Nanobody mutations against a PqqD family protein

A tyrosine on one of the target's strands met the starting nanobody in two ways, through side-chain packing and through backbone hydrogen bonding. The target was a PqqD family protein from an unclassified Anderseniella.

Target sequence: MSQQNIKSDSILIRTSQLPAAELGPDDTVLLDAERGVYYGLEGPARQIWEKLGEETTLDDICNSLIKEYDVERAQCESDTRAFLGELIENGLVKVR

Starting nanobody: QVQLQESGGGLVQAGGSLRLSCAASGRTSSISRIGWFRQAPGKEREFVTAIRLSDGSANYADSVKGRFTISRDNAKNTAYLQMNSLKPEDTAVYYCAGLERNEESFLKEFEYWGQGTQVTVSS

Co-folded model of the target and the binder:
Amino acid sequence: MSQQNIKSDSILIRTSQLPAAELGPDDTVLLDAERGVYYGLEGPARQIWEKLGEETTLDDICNSLIKEYDVERAQCESDTRAFLGELIENGLVKVR
Amino acid sequence: QVQLQESGGGLVQAGGSLRLSCAASGRTSSISRIGWFRQAPGKEREFVTAIRLSDGSANYADSVKGRFTISRDNAKNTAYLQMNSLKPEDTAVYYCAGLERNEESFLKEFEYWGQGTQVTVSS
């Protein structure tokens, strides 16, 4: 079970503040020393991760992304849901 | 698979310089970035710098900005870390790491790691 069924208005937030370093204008490294894993976030993934620093929803994330990226709403929702599923599966984000 | 081999570590006096190399071999198309991490005794491994292989863009931890420079030579599949103005707090095992290229995932992992090379900065 690799992806959760996330509703548009589900409340999402990061489970903790991981140390992060920028790899470039749109890229970030996350350091999960407890699990011994080091992640790279690129492009929209970085922006999504930053919005998850406060309670937010899939709807709010997509509203923000559509303003910056030339992407259809349906595609934005699909990609964002997939990424959020990866974050939840890895214990980095929770649904409240 | 990708193999990473660090070289260039050693003992240096504070204020001195060292240059580390990270040679990548195997399926080097499987990595998009080469990064350097370090771990001092009794401390957690921390990020130092990384470079994107496609365009050479780089980023640095605040503690090393202005002193360390990462570069790459794509023809040799090698990344270099030039460390100047070294301080005793730079003493650590330095690890080269490769960020996976995985188009099926939005959350990429530094999957490939070298064995580490010791850098010791004496006061």
């Amino acid at each position: 079970m690799s992806q959760q069924n996330i509703k548009s208005d589900s409340i999402l937030i990061r489970t903790s503040q991981l140390p992060a370093a920028e790899l470039g204008p749109d890229d970030t490294v996350l350091l999960d020393a407890e699990r011994g894993v080091y992640y790279g976030l690129e492009g929209p993934a970085r922006q999504i991760w930053e919005k998850l620093g406060e309670e937010t929803t899939l709807d709010d994330i997509c509203n923000s992304l559509i303003k910056e990226y030339d992407v259809e709403r349906a595609q934005c929702e699909s990609d964002t849901r997939a990424f959020l599923g990866e974050l939840i599966e890895n214990g980095l984000v929770k649904v409240r | 698979q990708v193999q990473l081999q660090e070289s260039g570590g050693g003992l240096v006096q504070a204020g001195g310089s060292l240059r580390l190399s990270c040679a990548a071999s195997g399926r080097t198309s499987s990595i998009s970035r080469i990064g350097w991490f370090r771990q001092a005794p009794g401390k957690e491994r921390e990020f130092v710098t990384a470079i994107r292989l496609s365009d050479g863009s780089a980023n640095y931890a605040d503690s090393v900005k202005g002193r360390f420079t990462i570069s790459r030579d794509n023809a040799k599949n090698t990344a270099y870390l030039q460390m100047n103005s070294l301080k005793p707090e730079d003493t650590a095992v330095y690890y080269c790491a490769g960020l996976e290229r995985n188009e099926e995932s939005f959350l990429k992992e530094f999957e490939y790691w070298g064995q580490g090379t010791q850098v010791t900065v004496s006061s």

Every structure and outcome here was computed, and none was checked by experiment. Residues were numbered sequentially along each chain, without an antibody numbering scheme.

That tyrosine, the target's Tyr38, lay against the binder's framework residues Phe37, Arg45 and Trp113, and against Phe110 of its CDR3 loop. CDR3 also reached the helical surface around target Phe83 and Glu86, while CDR1 and CDR2 faced target Leu23 and nearby acidic residues. A script chose the mutations, and each candidate was compared with the parent sequence, the best design up to that point.

1. R33S in CDR1 and R52H in CDR2 came out behind in the prediction. Binder Arg33 had formed salt bridges with target Asp27 and Glu42 and touched Leu23, while binder Arg52 had also paired with Asp27. The candidate could not be placed reliably, perhaps because the shorter, largely neutral side chains supplied neither the charge nor the packing.

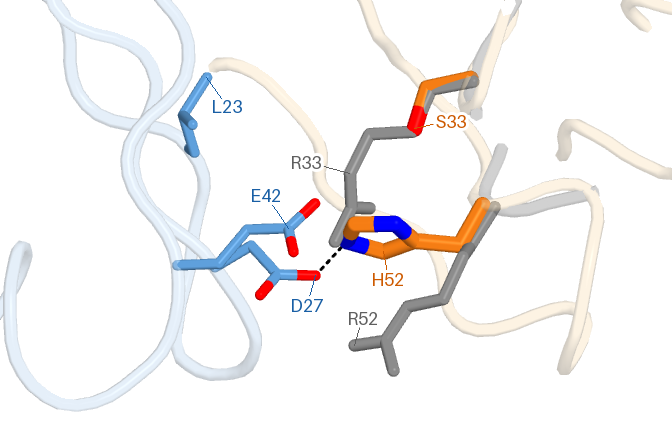
R33S and R52H, with old side chains in gray, new ones in orange, and target Leu23, Asp27 and Glu42 in blue. These views use one predicted model apiece and draw its polar contacts as dashes; the text counts only contacts that most of the models share.

2. N59E in CDR2 and L107Y in CDR3 were predicted to be harmful. Binder Asn59 had hydrogen-bonded to the backbone of target Glu22, and binder Leu107 had nestled among target Tyr39, Phe83, Glu86, Leu87 and Asn90. No convincing complex emerged. Charge repulsion or crowding of that pocket could have been responsible.

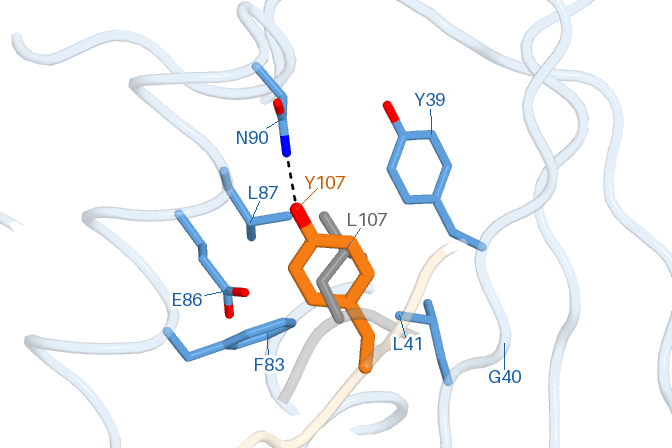
L107Y with target Tyr39, Phe83, Leu87 and Asn90.

3. R52K in CDR2 and F106M in CDR3 came out ahead in the prediction, giving a new parent sequence. Binder Lys52 gave up the salt bridge to target Asp27. Binder Met106 kept target Asp79 and Phe83 as neighbors and exchanged Ala82 for Ala45. Binder Leu107 reached target Leu92, although it and Met106 lacked the earlier backbone bonds to target Glu86. Flexible methionine may have fitted better between the helices, but neither mutation was tested alone.

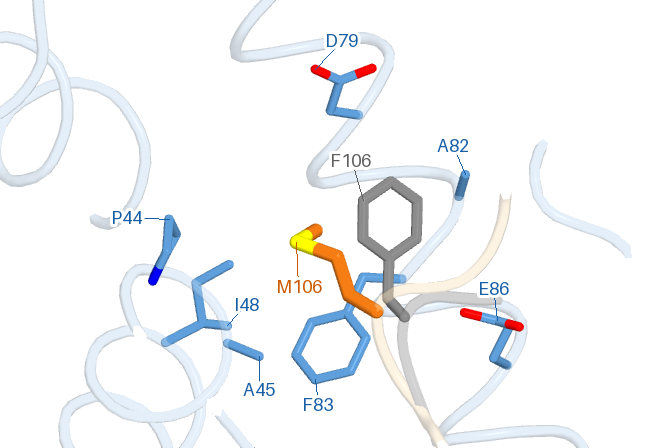
F106M with target Ala45, Asp79, Ala82 and Phe83.

4. With K108L and E109I in CDR3, the candidate was expected to be a weaker binder. Its Leu108 kept the backbone bond to target Gly40 and added packing there and on Glu42, while binder position 109 moved from target Val37 to Tyr39. These contacts did not explain the setback.

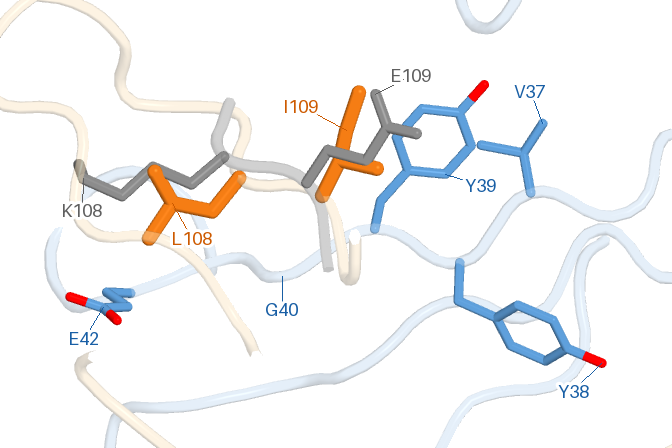
K108L and E109I with target Val37, Tyr39, Gly40 and Glu42.

5. R33K in CDR1 and N59Y in CDR2 were predicted to be damaging. In this parent, binder Arg33 paired only with target Glu42, whereas lysine reached Asp27 too. Binder Tyr59 retained contact with target Leu23 and added Gly24. Nothing in these gains accounted for the result.

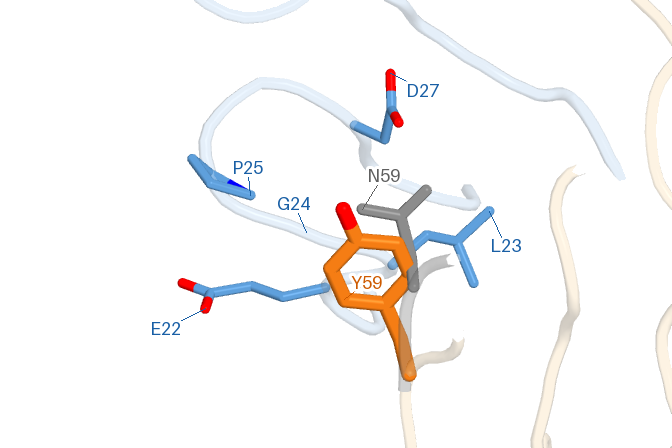
N59Y with target Glu22, Leu23 and Gly24.

6. L99F and L107E, both in CDR3, came out far behind in the prediction. Binder Leu99 had rested on target Gly40, and binder Leu107 had filled the largely hydrophobic pocket by target Phe83. The candidate's position was left uncertain. Burying a carboxylate was a likely cost, though the larger phenylalanine may have contributed.

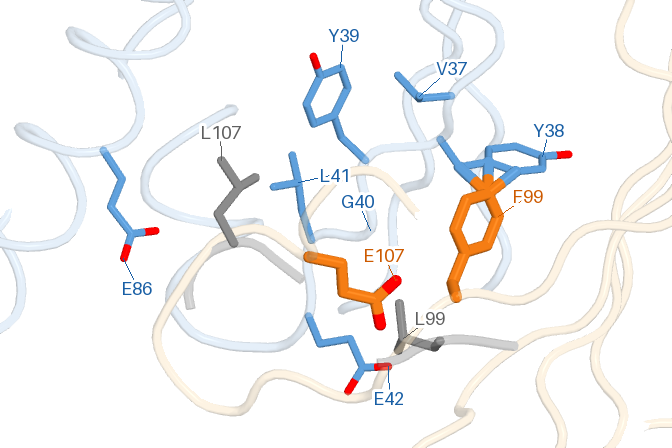
L107E and L99F with target Tyr39, Gly40 and Glu86.

7. R33F alone, in CDR1, was expected to give a weaker binder. The ring lay against target Leu23, Asp27 and Glu42 but could not keep the salt bridge to Glu42. Binder Phe47 also lost target Val29. Gains elsewhere, including a backbone hydrogen bond between binder Arg45 and target Tyr38, apparently did not compensate.

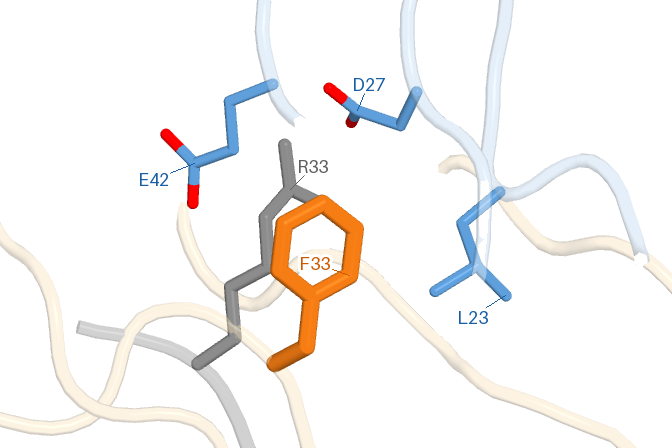
R33F with target Leu23, Asp27 and Glu42.

8. The CDR3 pair L107V and F110V was predicted to be severely damaging. Binder Leu107 had occupied its pocket, and binder Phe110 had covered target Val29, Tyr38 and Tyr39. With valines, no dependable arrangement was found, suggesting that at least one position needed reach as well as hydrophobicity.

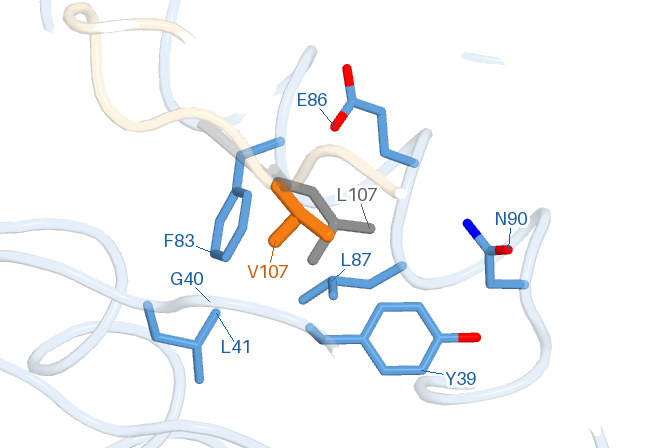
L107V with target Tyr39, Phe83 and Leu87.

9. E103P and K108L in CDR3 came out behind in the prediction. Binder position 103 made no lasting target contact before or after, and binder Leu108 again added packing on target Gly40 and Glu42. Proline might have constrained the loop unfavorably, but the contacts offered no explanation.

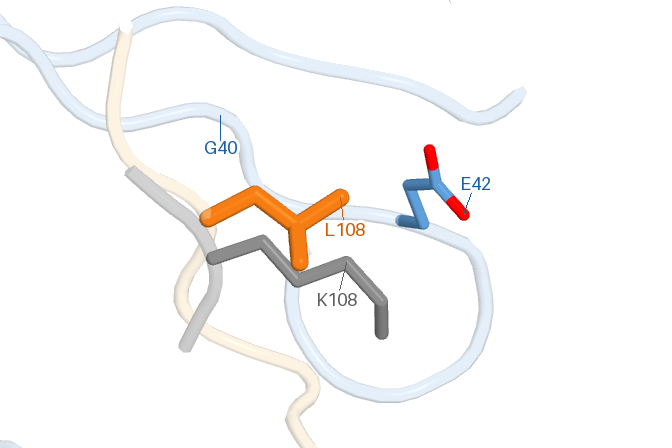
K108L with target Gly40 and Glu42.

10. S105Y in CDR3 was predicted to be harmful. The serine's hydrogen bond to target Glu86 gave way to packing against target Pro44, Ile48, Asp79 and Thr80. The binder shifted, and its Met106 lost target Ala45 and Phe83, so the bulky ring seemed to gain its place at its neighbor's expense.

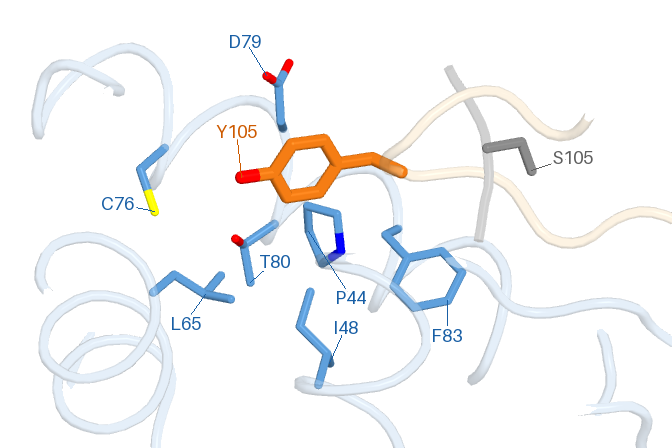
S105Y with target Pro44, Ile48, Asp79 and Thr80, the old binder superimposed on the new pose.

11. S105V and L107N in CDR3 were expected to make a much weaker binder. Valine lacked the hydroxyl that had bonded to target Glu86, and asparagine offered a polar amide where leucine had met target Phe83, Leu87 and Leu92. Either could have explained why the complex remained unresolved.

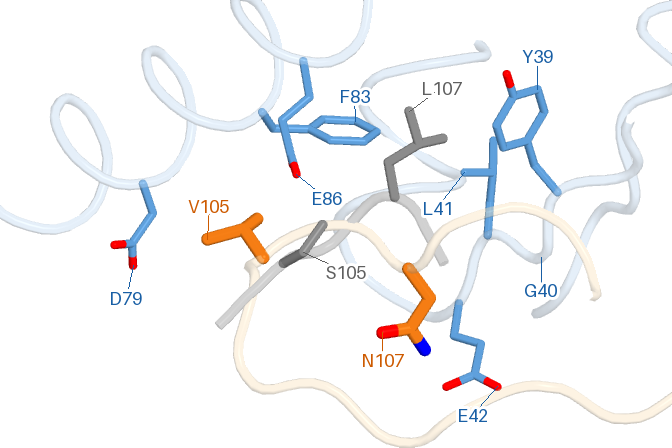
L107N and S105V overlaid on the earlier pose, with target Tyr39, Phe83 and Glu86.

12. The candidate with L107H and K108Y in CDR3 fell far behind in the prediction. Binder Lys108 had bonded to target Gly40 backbone to backbone, right beside the leucine in the pocket. No trustworthy placement was obtained. A polar, rigid histidine plausibly suited that pocket poorly, although tyrosine's share was unknown.

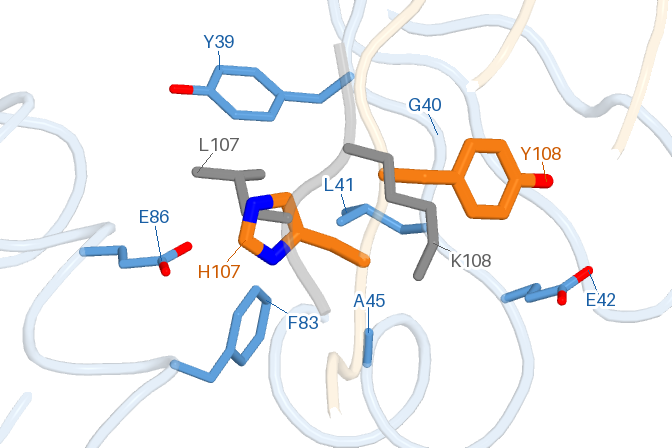
L107H and K108Y with target Tyr39, Gly40 and Phe83.

13. R33F in CDR1 with E109I in CDR3 was predicted to be highly advantageous, and both entered the parent sequence. Binder Phe33 replaced the salt bridge with packing on target Leu23 and Glu42, and binder Ile109 touched target Tyr39 instead of Val37. R33F had lost alone, and E109I had lost alongside K108L, so the benefit appeared to depend on the combination. The contacts did not reveal why.

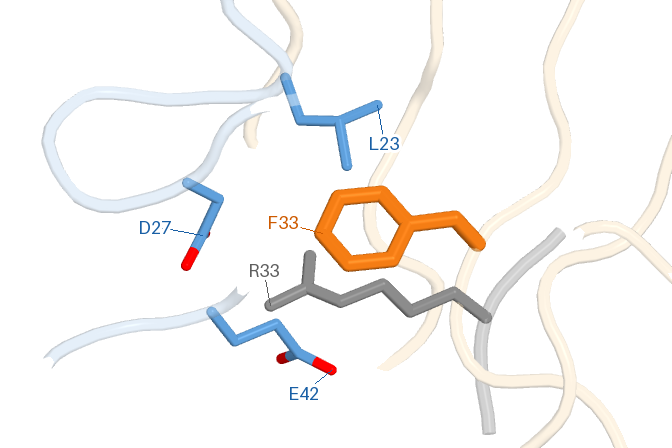
R33F beside target Leu23, Asp27 and Glu42.

14. A58T in CDR2 was predicted to be helpful and was carried forward. Neither alanine nor threonine touched the target consistently, but binder Phe33 gained contact with target Asp27. The effect was presumably indirect, perhaps through the shape of CDR2.

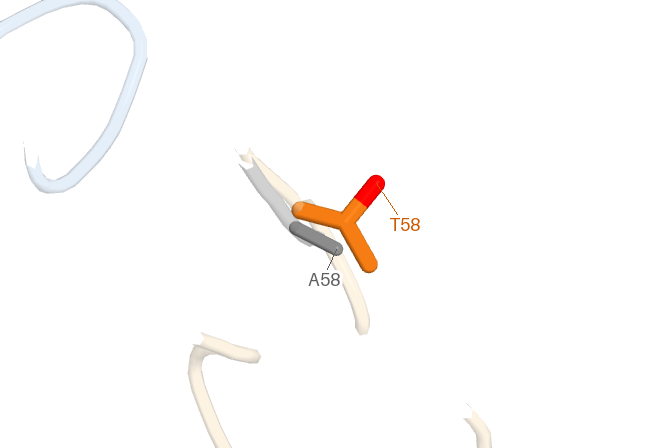
A58T, with no target residue near enough to draw.

15. S57P in CDR2 and F110H in CDR3 came out far behind in the prediction. Binder Ser57 had only grazed target Pro25, whereas proline leaned on Leu23 and Gly24. Binder His110 lost the phenylalanine's packing on target Leu23, Val29 and Tyr38, along with the backbone bond to Tyr38, and the binder shifted. Losing that hydrophobic anchor seemed the likelier cause, though proline could not be excluded.

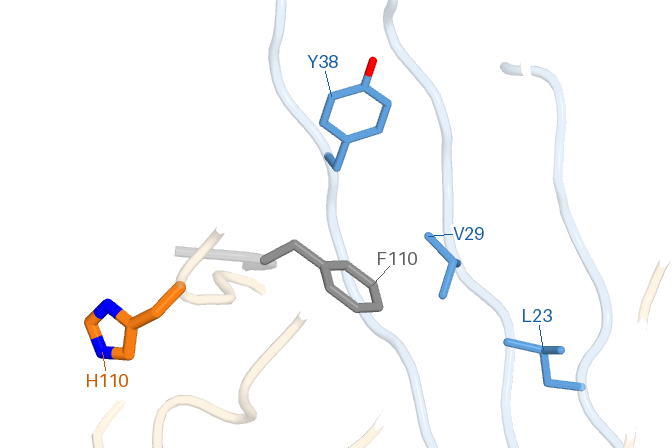
F110H with target Leu23, Val29 and Tyr38.

16. S32R in CDR1 and A50K in CDR2 were predicted to be very harmful. The small original residues had just brushed target Glu42 and Leu23, respectively. The candidate found no well-defined position, possibly because long, charged side chains lacked room there.

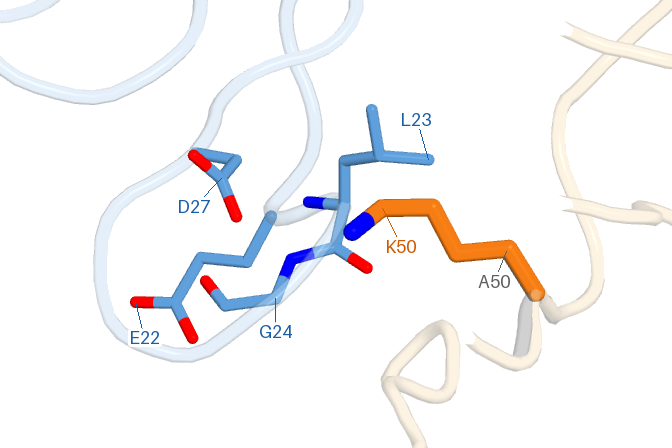
A50K overlaid on the earlier pose, with target Glu22, Leu23 and Asp27.

17. With D55S in CDR2 and K108L in CDR3, the candidate was expected to be a stronger binder and became the parent sequence. Binder position 55 had no stable target contact in either form. Binder Leu108 kept the backbone bond to target Gly40 and traded a salt bridge with Glu42 for packing on both. The framework gained a backbone bond with target Tyr38 but lost contact with Leu23 and Val29. Because K108L had appeared in two losing pairs, its partner or the changed parent probably mattered.

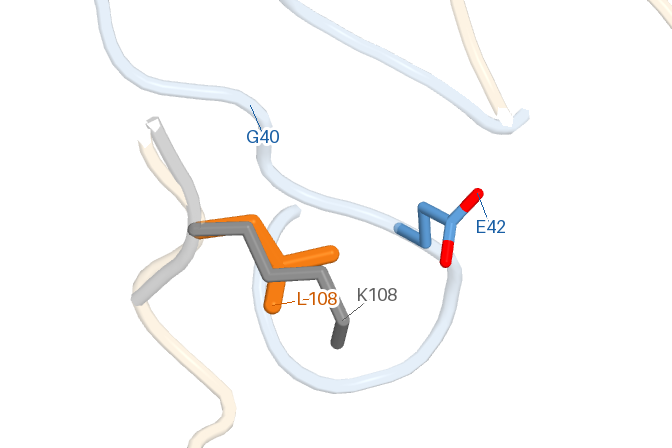
K108L beside target Gly40 and Glu42.

That candidate was the best overall. It carried R33F, R52K, D55S, A58T, F106M, K108L and E109I, had a confidently modelled interface, and came out far ahead of the start in the prediction.

Final sequence: QVQLQESGGGLVQAGGSLRLSCAASGRTSSISFIGWFRQAPGKEREFVTAIKLSSGSTNYADSVKGRFTISRDNAKNTAYLQMNSLKPEDTAVYYCAGLERNEESMLLIFEYWGQGTQVTVSS

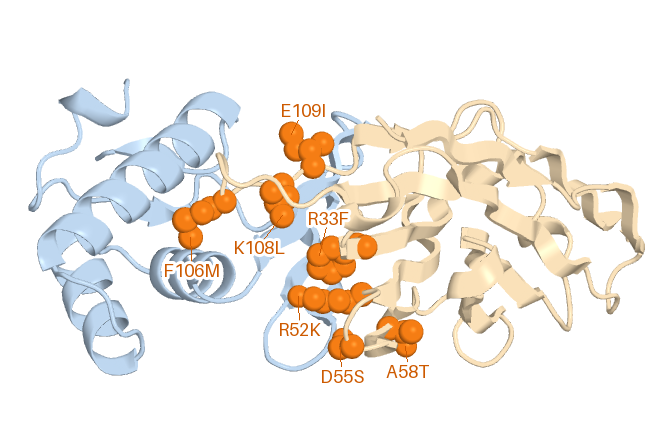
The final complex, with the target in pale blue, the binder in pale orange and the mutated side chains as orange spheres.

The predictions favored a binder built around a hydrophobic stretch of CDR3. Its Leu107 filled the pocket lined by target Tyr39, Phe83, Leu87 and Leu92, and its Phe110 joined the framework around target Tyr38. The backbones of binder residues 108 and 110 paired with the target's strand, and the small binder Ser105 bonded to target Glu86.

Around that core, the predictions favored particular combinations in the binder: Met106 against the helices with Lys52, Phe33 over target Leu23 with Ile109 on target Tyr39, and Leu108 with Ser55. Binder Thr58 helped without direct contact, and in the final complex binder Lys52 supplied the positive charge facing target Asp27 and Glu42.

They disfavored a bulky ring at binder position 105 and every candidate that replaced Leu107 or Phe110 or put long, charged residues at 32 and 50, although those cases all involved paired mutations. Extra contacts alone were a poor guide, and every predicted gain came with the binder's Ser105, Leu107 and Phe110 left in place.